User: The target is a bacterial head-tail adaptor protein: MALAAGTLRETVLIEQQQETRNALGETTVAWVPFATRRASVESISYQEQERRKQIGGTGTFVVRCRFVDGITGKMRVKWSSRSDRLLYIASVVERGHRDEHELTCDEKAT

The starting binder is a nanobody: QVQLVESGGGSVQAGGSLRLSCAASGKIDDFDFMGWFRQAPGKEREGVAALHVIFGNTYYADSVKGRFTVSLDNAKNTVYLQMNSLKPEDTALYYCAAVRLYVYEPLRPSSMDYWGQGTQVTVSA

The two are predicted to dock like this:
């Protein structure tokens, strides 16, 4: 097991976008909950961020949690245990066989 | 595979109390919601009480508010339903259920993915 319970100290809410139509037929878009998880959240060092850029990668944080079927790169992580900071998912990596996710995220996705 | 095992059912006279337990085979913080549902003879399964496993928000059917309390013991991987002031109308097969995604209506049976086998509660007039 790559994730021990003691390493999952953060609480995160994984959010997805949902489109709805109001009574006037207008499409509205909101971020809505997809799943909650205990997680580890680690910042990526400046040196590693530079290395990733040279090979086409991105990311300022890595979020690790137990497997959640259906996570995509169109979702974001609300870091509920740290002032609801918003981390936008850039890549989703499954570790083990449906054991855990490693999410590379950017905090300032604009 | 996750298994949910209910216990604590039985017979009681109206006004009495029972506590149901639901033990999970895995870690319960893998779920977003866990809860209790019931099915009386000739009726559809209905939501009774649920909670969000991490955030602790609780949800109750109107018919049980103030009488039933859902709670969580993380150390025992167990969800409880404390049923007080029981009425004959509470007679049903009670099920534990869970889901690994955030759902808007945790008291709808269709929101849940994992189900226990049920425990019978019978309330005599």
């Amino acid at each position: 097991m790559a994730l021990a319970a003691g390493t999952l100290r953060e609480t995160v809410l994984i959010e997805q976008q949902q489109e709805t139509r109001n009574a006037l037929g207008e499409t509205t878009v909101a971020w809505v909950p997809f799943a909650t998880r205990r997680a580890s959240v680690e910042s990526i060092s400046y040196q590693e961020q530079e290395r990733r850029k040279q090979i086409g990668g991105t990311g300022t944080f890595v979020v690790r949690c137990r497997f959640v079927d259906g996570i995509t790169g169109k979702m974001r992580v609300k870091w509920s245990s740290r002032s609801d900071r918003l981390l936008y998912i850039a890549s989703v990596v499954e570790r083990g066989h449906r054991d855990e996710h490693e999410l590379t995220c950017d905090e300032k996705a604009t | 595979q996750v298994q949910l095992v209910e216990s604590g059912g039985g017979s009681v006279q109206a006004g009495g109390s029972l506590r149901l337990s639901c033990a999970a085979s895995g870690k319960i913080d893998d779920f977003d919601f866990m809860g209790w549902f019931r099915q009386a003879p000739g009726k559809e399964r209905e939501g009774v009480a649920a909670l969000h496993v991490i955030f602790g928000n609780t949800y109750y059917a109107d018919s049980v508010k103030g009488r039933f309390t859902v709670s969580l013991d993380n150390a025992k991987n167990t969800v409880y339903l404390q049923m007080n002031s029981l009425k004959p109308e509470d007679t049903a097969l009670y099920y534990c259920a869970a889901v690994r995604l955030y759902v808007y209506e945790p008291l709808r049976p269709s929101s849940m993915d994992y189900w226990g086998q049920g425990t019978q509660v019978t309330v005599s007039a």

Where do they meet?

Expert: Mainly along target strand residues Val32 to Arg38, with Thr11 and Arg66 alongside. The site offers exposed backbone, nonpolar surface at Pro33 and Phe34, and positive charge at Arg37 and Arg66. Numbering is sequential along each chain, not an antibody scheme. All structures and binding outcomes here are predictions from modelled interfaces, not measurements.

User: What does the first trial, Lys27Arg/Ile54Thr, do to the nanobody?

Expert: It ranks worse than the start, which remains the incumbent. Lys27 in CDR1 lies near the target's similarly charged Arg66, and Ile54 in CDR2 rests against target Thr36 and Arg37. The variant has no reliable placement, so its contacts cannot tell us which substitution matters.

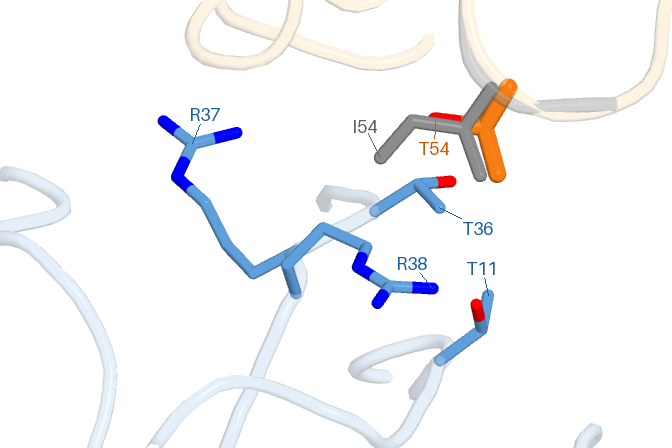
Ile54Thr near target Thr36, Arg37 and Arg38, with the old side chain gray, the new one orange and target residues blue. Here and below, any dashes link polar atoms that lie close in one sampled model; some don't hold up in repeat predictions, and the text doesn't count them.

User: What about Ile54Thr/Phe55Met?

Expert: This also ranks worse. Phe55 in CDR2 originally covers target Thr11 and Thr36, but the variant's pose is uncertain. Both losing pairs share Ile54Thr, which makes it a suspect without isolating it.

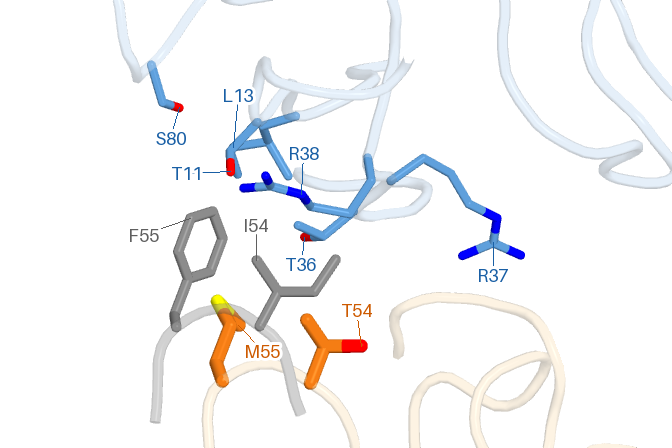
Ile54Thr/Phe55Met with target Thr11, Thr36, Arg37 and Arg38.

User: And Lys27Arg/Asn57Asp?

Expert: The modelled interface improves greatly, making this the incumbent. Arg27 now lies against target Arg66, plausibly because flat guanidinium groups can stack despite their like charges. Position 57 in CDR2 has no consistent target contact either way, though aspartate might suit the positive site from a distance. Neither substitution can take the credit alone.

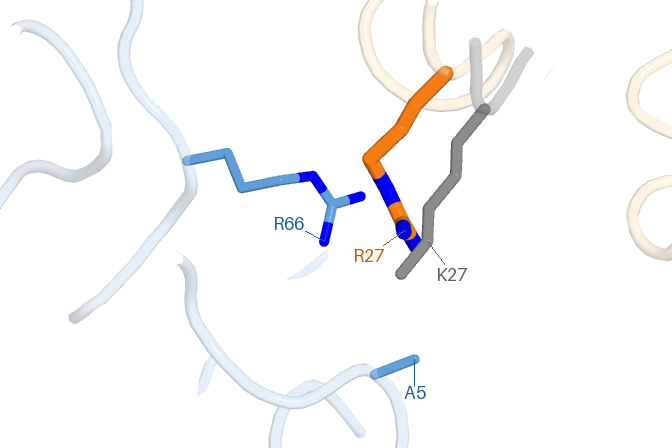
Lys27Arg with target Ala5 and Arg66.

User: How does Arg27Asp/Tyr102Leu fare?

Expert: It is far less likely to bind, by the model, and has no dependable pose. Tyr102 in CDR3 contacts target Pro33 and Phe34 and forms a backbone-to-backbone hydrogen bond with Phe34. Aspartate should complement target Arg66, but any benefit may be outweighed by losing Arg27's packing or the aromatic ring.

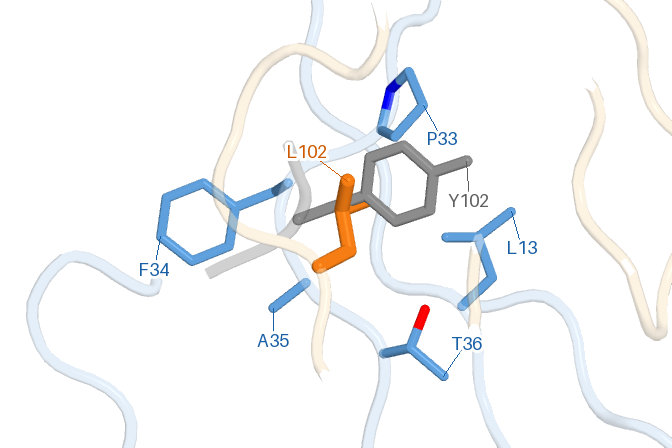
Tyr102Leu with target Pro33, Phe34, Ala35 and Thr36.

User: What happens with Phe55Met alone?

Expert: It is predicted to be helpful and is carried forward. The incumbent's Phe55 touches target Thr11, Thr36 and Ser80, whereas Met55 keeps only Thr36. The contacts do not explain the gain, though a flexible chain may fit more easily than a rigid ring.

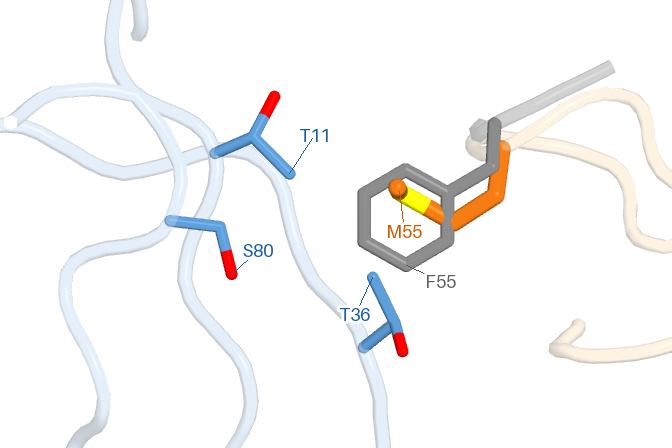
Phe55Met with target Thr11, Thr36 and Ser80.

User: And Ile54Ser/Tyr104Met?

Expert: The design ranks far worse. Ile54 in the incumbent spans target Thr36, Arg37 and Arg38, while Tyr104 in CDR3 just grazes target Val32 and Pro33. The variant cannot be placed with confidence. Small, polar serine seems the likelier cause, since it removes the more substantial packing.

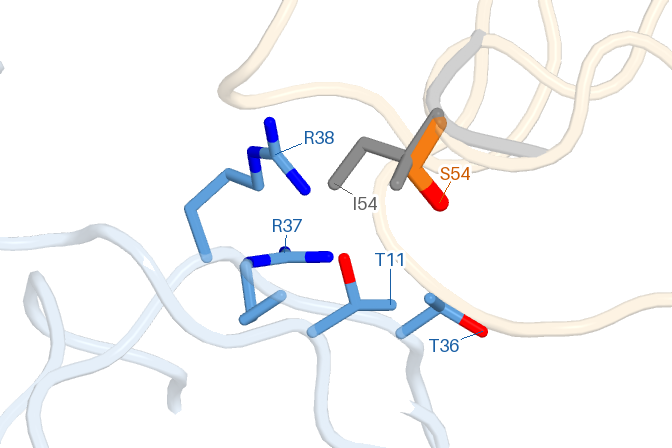
Ile54Ser, overlaid on the earlier design's pose, with target Thr36, Arg37 and Arg38.

User: What does Leu101Arg do?

Expert: The modelled interface deteriorates. Leu101 in CDR3 sits against target Phe34, and arginine only brushes that ring. A hydrophobic side chain appears to suit this patch better than a long, charged one.

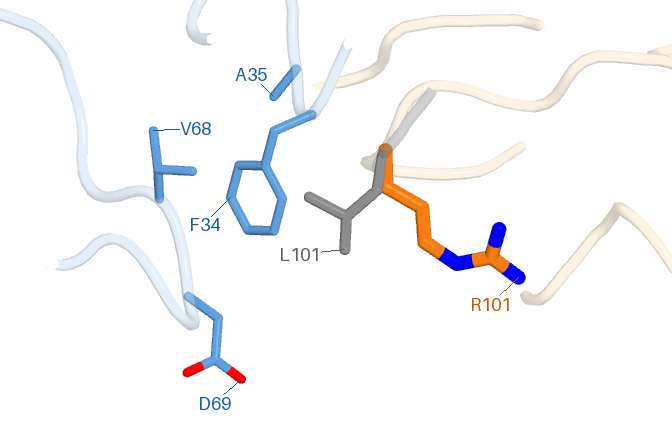
Leu101Arg with target Phe34, Val68 and Asp69.

User: What about Ile54Thr by itself?

Expert: It is predicted to be very harmful. Thr54 retains target Thr36 but loses Arg37 and Arg38, and a new contact between binder Met55 and target Thr11 does not compensate. Threonine is branched like isoleucine but shorter and polar, so it probably cannot cover the nonpolar stems of those arginines.

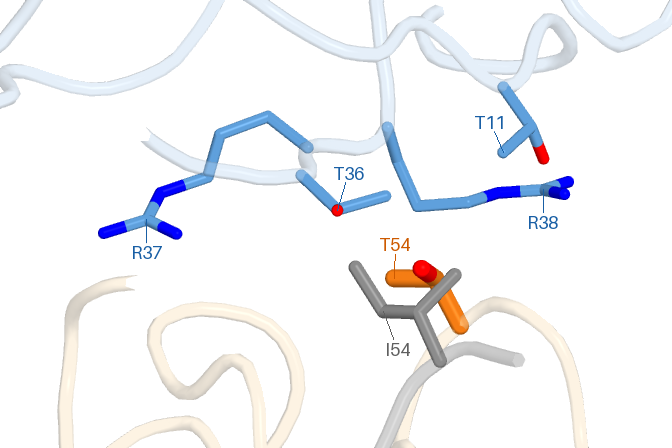
Ile54Thr with target Thr11, Thr36, Arg37 and Arg38.

User: How does Tyr102Phe/Tyr104Trp compare?

Expert: It is more likely to bind, by the model, and becomes the incumbent. Phe102 preserves the contacts with target Pro33 and Phe34, including the backbone hydrogen bond, so the hydroxyl looks dispensable. Trp104 settles against target Pro33, which tyrosine only skimmed, while binder Asp32 loses its packing with target Thr36. A broad ring against proline could explain the gain, but the substitutions are not tested separately.

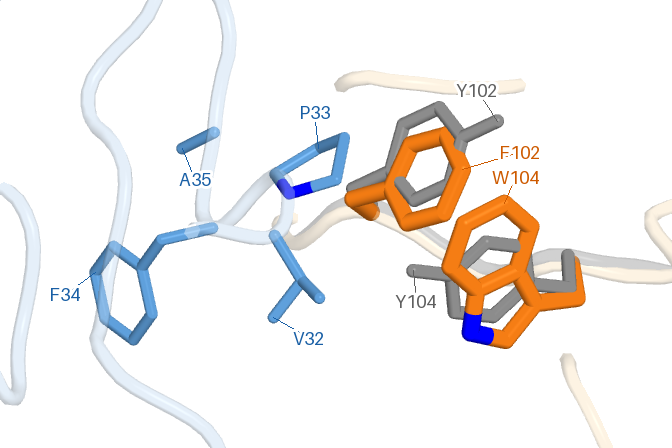
Tyr102Phe/Tyr104Trp with target Val32, Pro33 and Phe34.

User: And Asp30Trp?

Expert: The modelled interface deteriorates sharply. Asp30 in CDR1 forms a salt bridge with target Arg66 and a backbone hydrogen bond to target Arg37. Tryptophan loses both, making only glancing contact with target Arg37, Arg66 and Phe67, and binder Arg100 now sits close to the like charge of Arg37. Bulk seems a poor replacement for negative charge here.

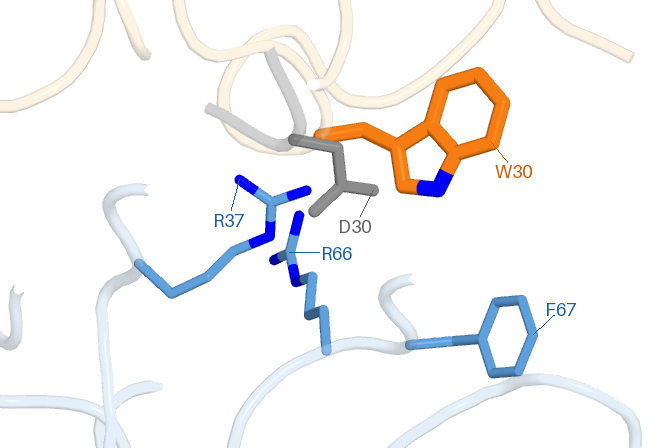
Asp30Trp with target Arg37, Arg66 and Phe67.

User: What comes of Ile54Val/Leu101Phe?

Expert: It ranks far worse. Val54 keeps target Thr36 and Arg38 but loses Arg37, while Phe101 keeps target Phe34 and adds Val68. The shorter valine may be responsible, echoing threonine, although the larger ring at 101 could also fit poorly.

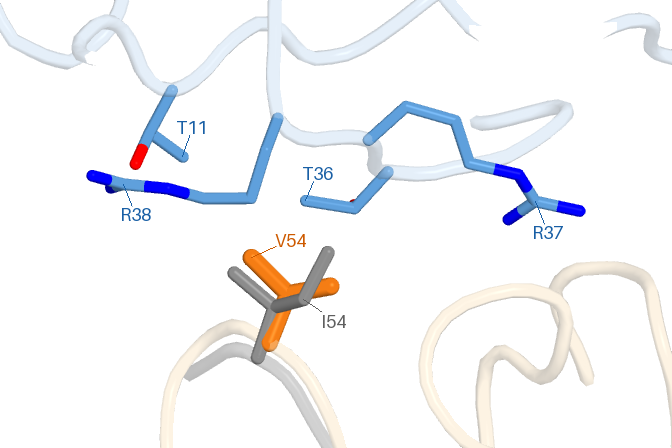
Ile54Val with target Thr36, Arg37 and Arg38.

User: What does Leu101Arg do in the present incumbent?

Expert: Again it is predicted to be harmful. Contact with target Phe34 dwindles, and this time binder His52 in CDR2 also loses its hydrogen bond to target Thr36. The repeat supports keeping position 101 hydrophobic.

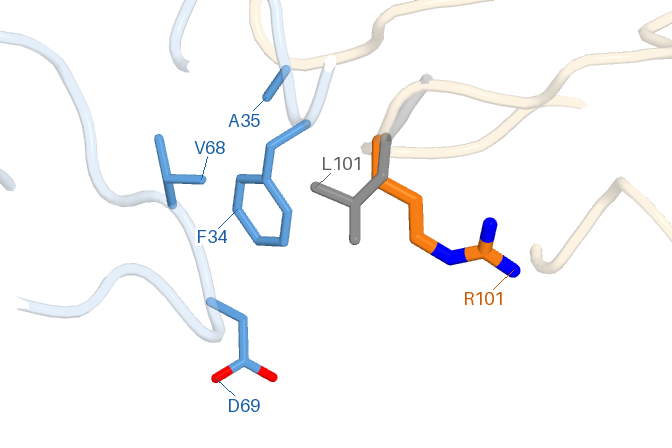
Leu101Arg with target Phe34, Ala35, Val68 and Asp69.

User: And Asp32Asn/Phe102Leu?

Expert: This is much less likely to bind, by the model, and no trustworthy pose emerges. Binder Asp32 in CDR1 touches target Ala35, hydrogen-bonds to the backbone of target Thr36 and forms a salt bridge with target Arg37. Asparagine removes the charge while leucine removes the ring beside target Pro33 and Phe34, and either could be costly.

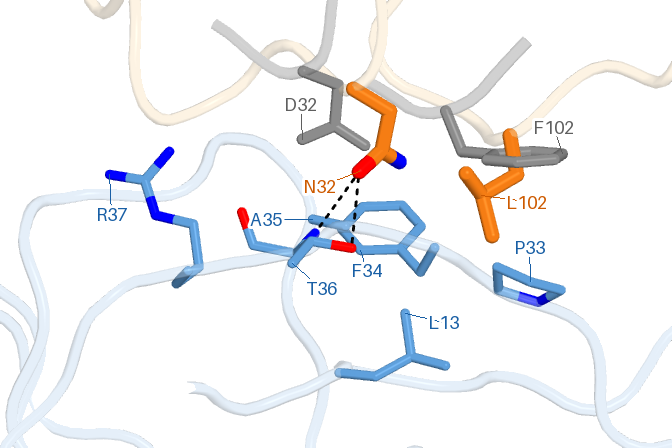
Asp32Asn/Phe102Leu with target Pro33, Phe34, Thr36 and Arg37.

User: How about Asp29Gln/Arg100Trp?

Expert: It ranks worse, for reasons the contacts leave unclear. Position 29 in CDR1 lightly touches target Arg37 and Arg38 before and after, and position 100 in CDR3 keeps its backbone hydrogen bond to Arg37. Losing a negative charge near those arginines is one possibility.

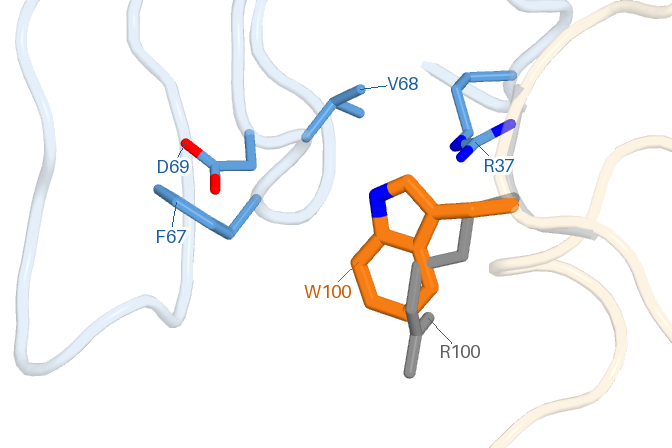
Arg100Trp with target Arg37, Phe67, Val68 and Asp69.

User: What is the outcome of Leu101Phe/Phe102Ser?

Expert: The pair is predicted to be strongly harmful, and the binder's position becomes uncertain. Both original residues lie against target Phe34. Serine could still make the backbone hydrogen bond, but has no ring to cover target Pro33 and Phe34. That may be the problem, though Leu101Phe is not cleared.

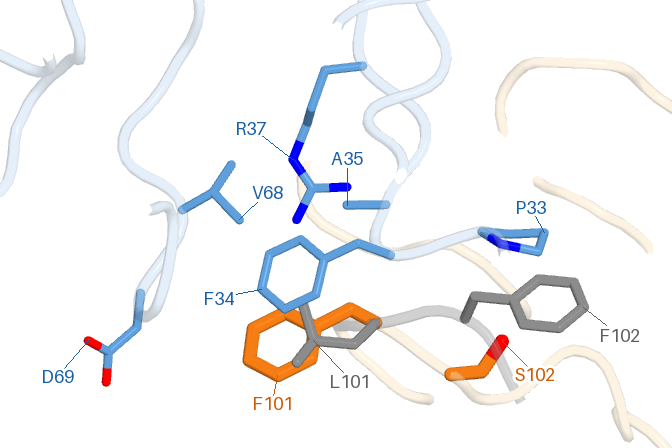
Leu101Phe/Phe102Ser with target Pro33, Phe34 and Val68.

User: And Met55Ser/Leu101Met?

Expert: It ranks far worse, without a reliable pose. Serine shortens the side chain that meets target Thr36, and methionine replaces the branched one against target Phe34. Either could loosen the packing.

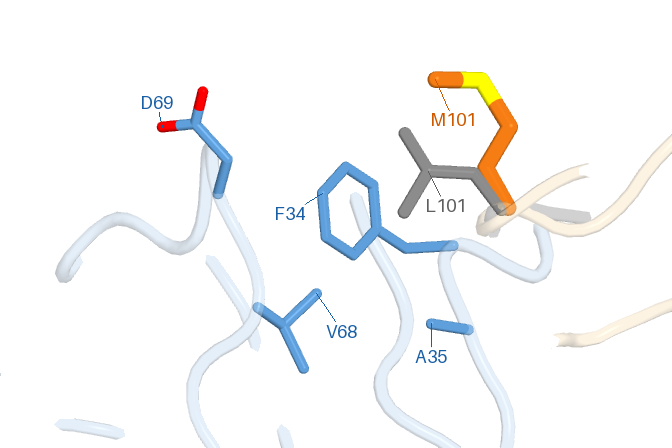
Leu101Met, overlaid on the earlier design's pose, with target Phe34 and Val68.

User: What does Ile54His do?

Expert: The modelled interface deteriorates greatly. Like threonine, histidine keeps target Thr36 but loses Arg37 and Arg38. Since a larger polar residue also fares badly, shape and nonpolar character probably matter more than size alone.

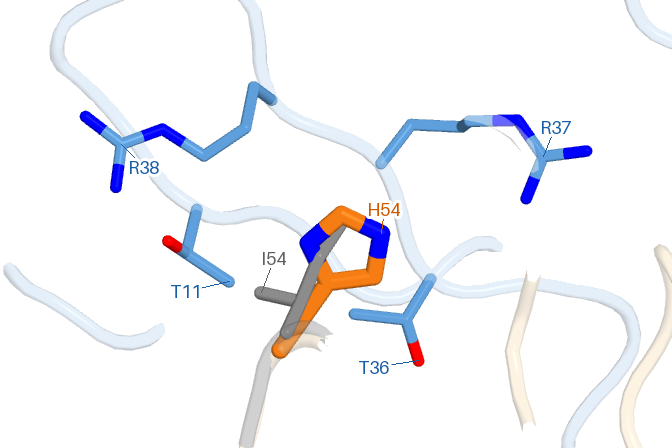
Ile54His with target Thr36, Arg37 and Arg38.

User: What about Asp32Leu/Ile54Leu?

Expert: The design is far less likely to bind, by the model, and its placement is unresolved. Leucine at binder position 32 cannot supply the salt bridge to target Arg37 or a side-chain hydrogen bond to target Thr36. That could mask whether differently branched Leu54 still fits against target Thr36 to Arg38.

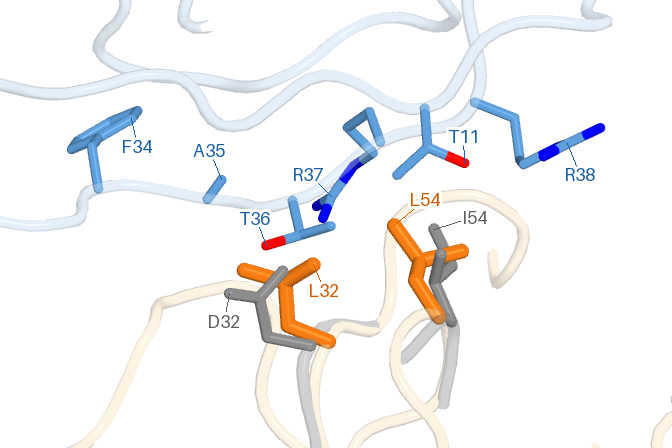
Asp32Leu/Ile54Leu, overlaid on the earlier design's pose, with target Thr36, Arg37 and Arg38.

User: And Asp32Leu/His52Gln?

Expert: It ranks far worse and yields no convincing pose. His52 touches and hydrogen-bonds to target Thr36, so this pair alters both that bond and binder Asp32's pairing with target Arg37. Every variant lacking Asp32 fares badly, which suggests it matters, though each carries another substitution.

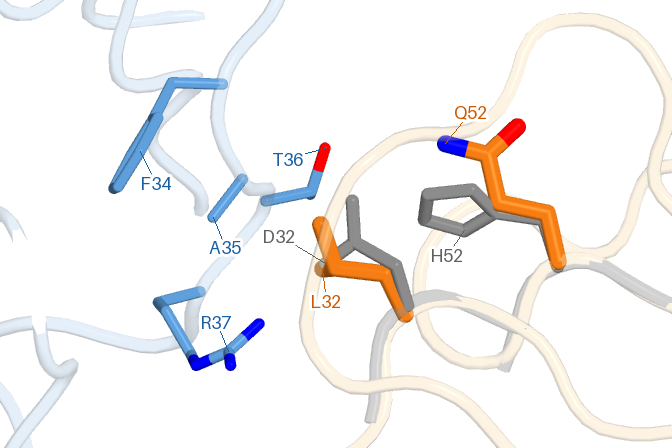
Asp32Leu/His52Gln, overlaid on the earlier design's pose, with target Ala35, Thr36 and Arg37.

User: Which design is best overall?

Expert: The one carrying Lys27Arg/Phe55Met/Asn57Asp/Tyr102Phe/Tyr104Trp, which ranks far better than the start and has a confidently predicted interface.

Its sequence is: QVQLVESGGGSVQAGGSLRLSCAASGRIDDFDFMGWFRQAPGKEREGVAALHVIMGDTYYADSVKGRFTVSLDNAKNTVYLQMNSLKPEDTALYYCAAVRLFVWEPLRPSSMDYWGQGTQVTVSA

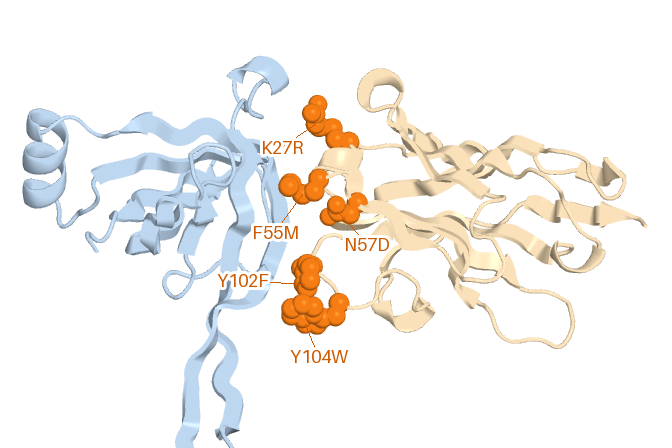
The final complex, with the target pale blue, the binder pale orange and side chains differing from the start as orange spheres.

User: So what does this target want from a binder?

Expert: The predictions favor negative charge facing its arginines and close nonpolar packing along its exposed strand. Binder Asp30 pairs with target Arg66 and binder Asp32 with target Arg37, while hydrogen bonds from binder His52 and the backbones of binder residues 100 and 102 hold the strand.

For packing, they favor Ile54 across target Thr36 to Arg38, Met55 at target Thr36, Leu101 at target Phe34 and an aromatic ring at 102 over target Pro33 and Phe34. Trp104 beside target Pro33, Arg27 beside target Arg66, and Asp57 are also favored, though each improves the ranking only as part of a pair.

The clearest things to avoid are threonine or histidine at binder position 54, arginine at 101 and tryptophan in place of Asp30. Removing Asp32 or the ring at 102 also looks risky, on the evidence of paired substitutions.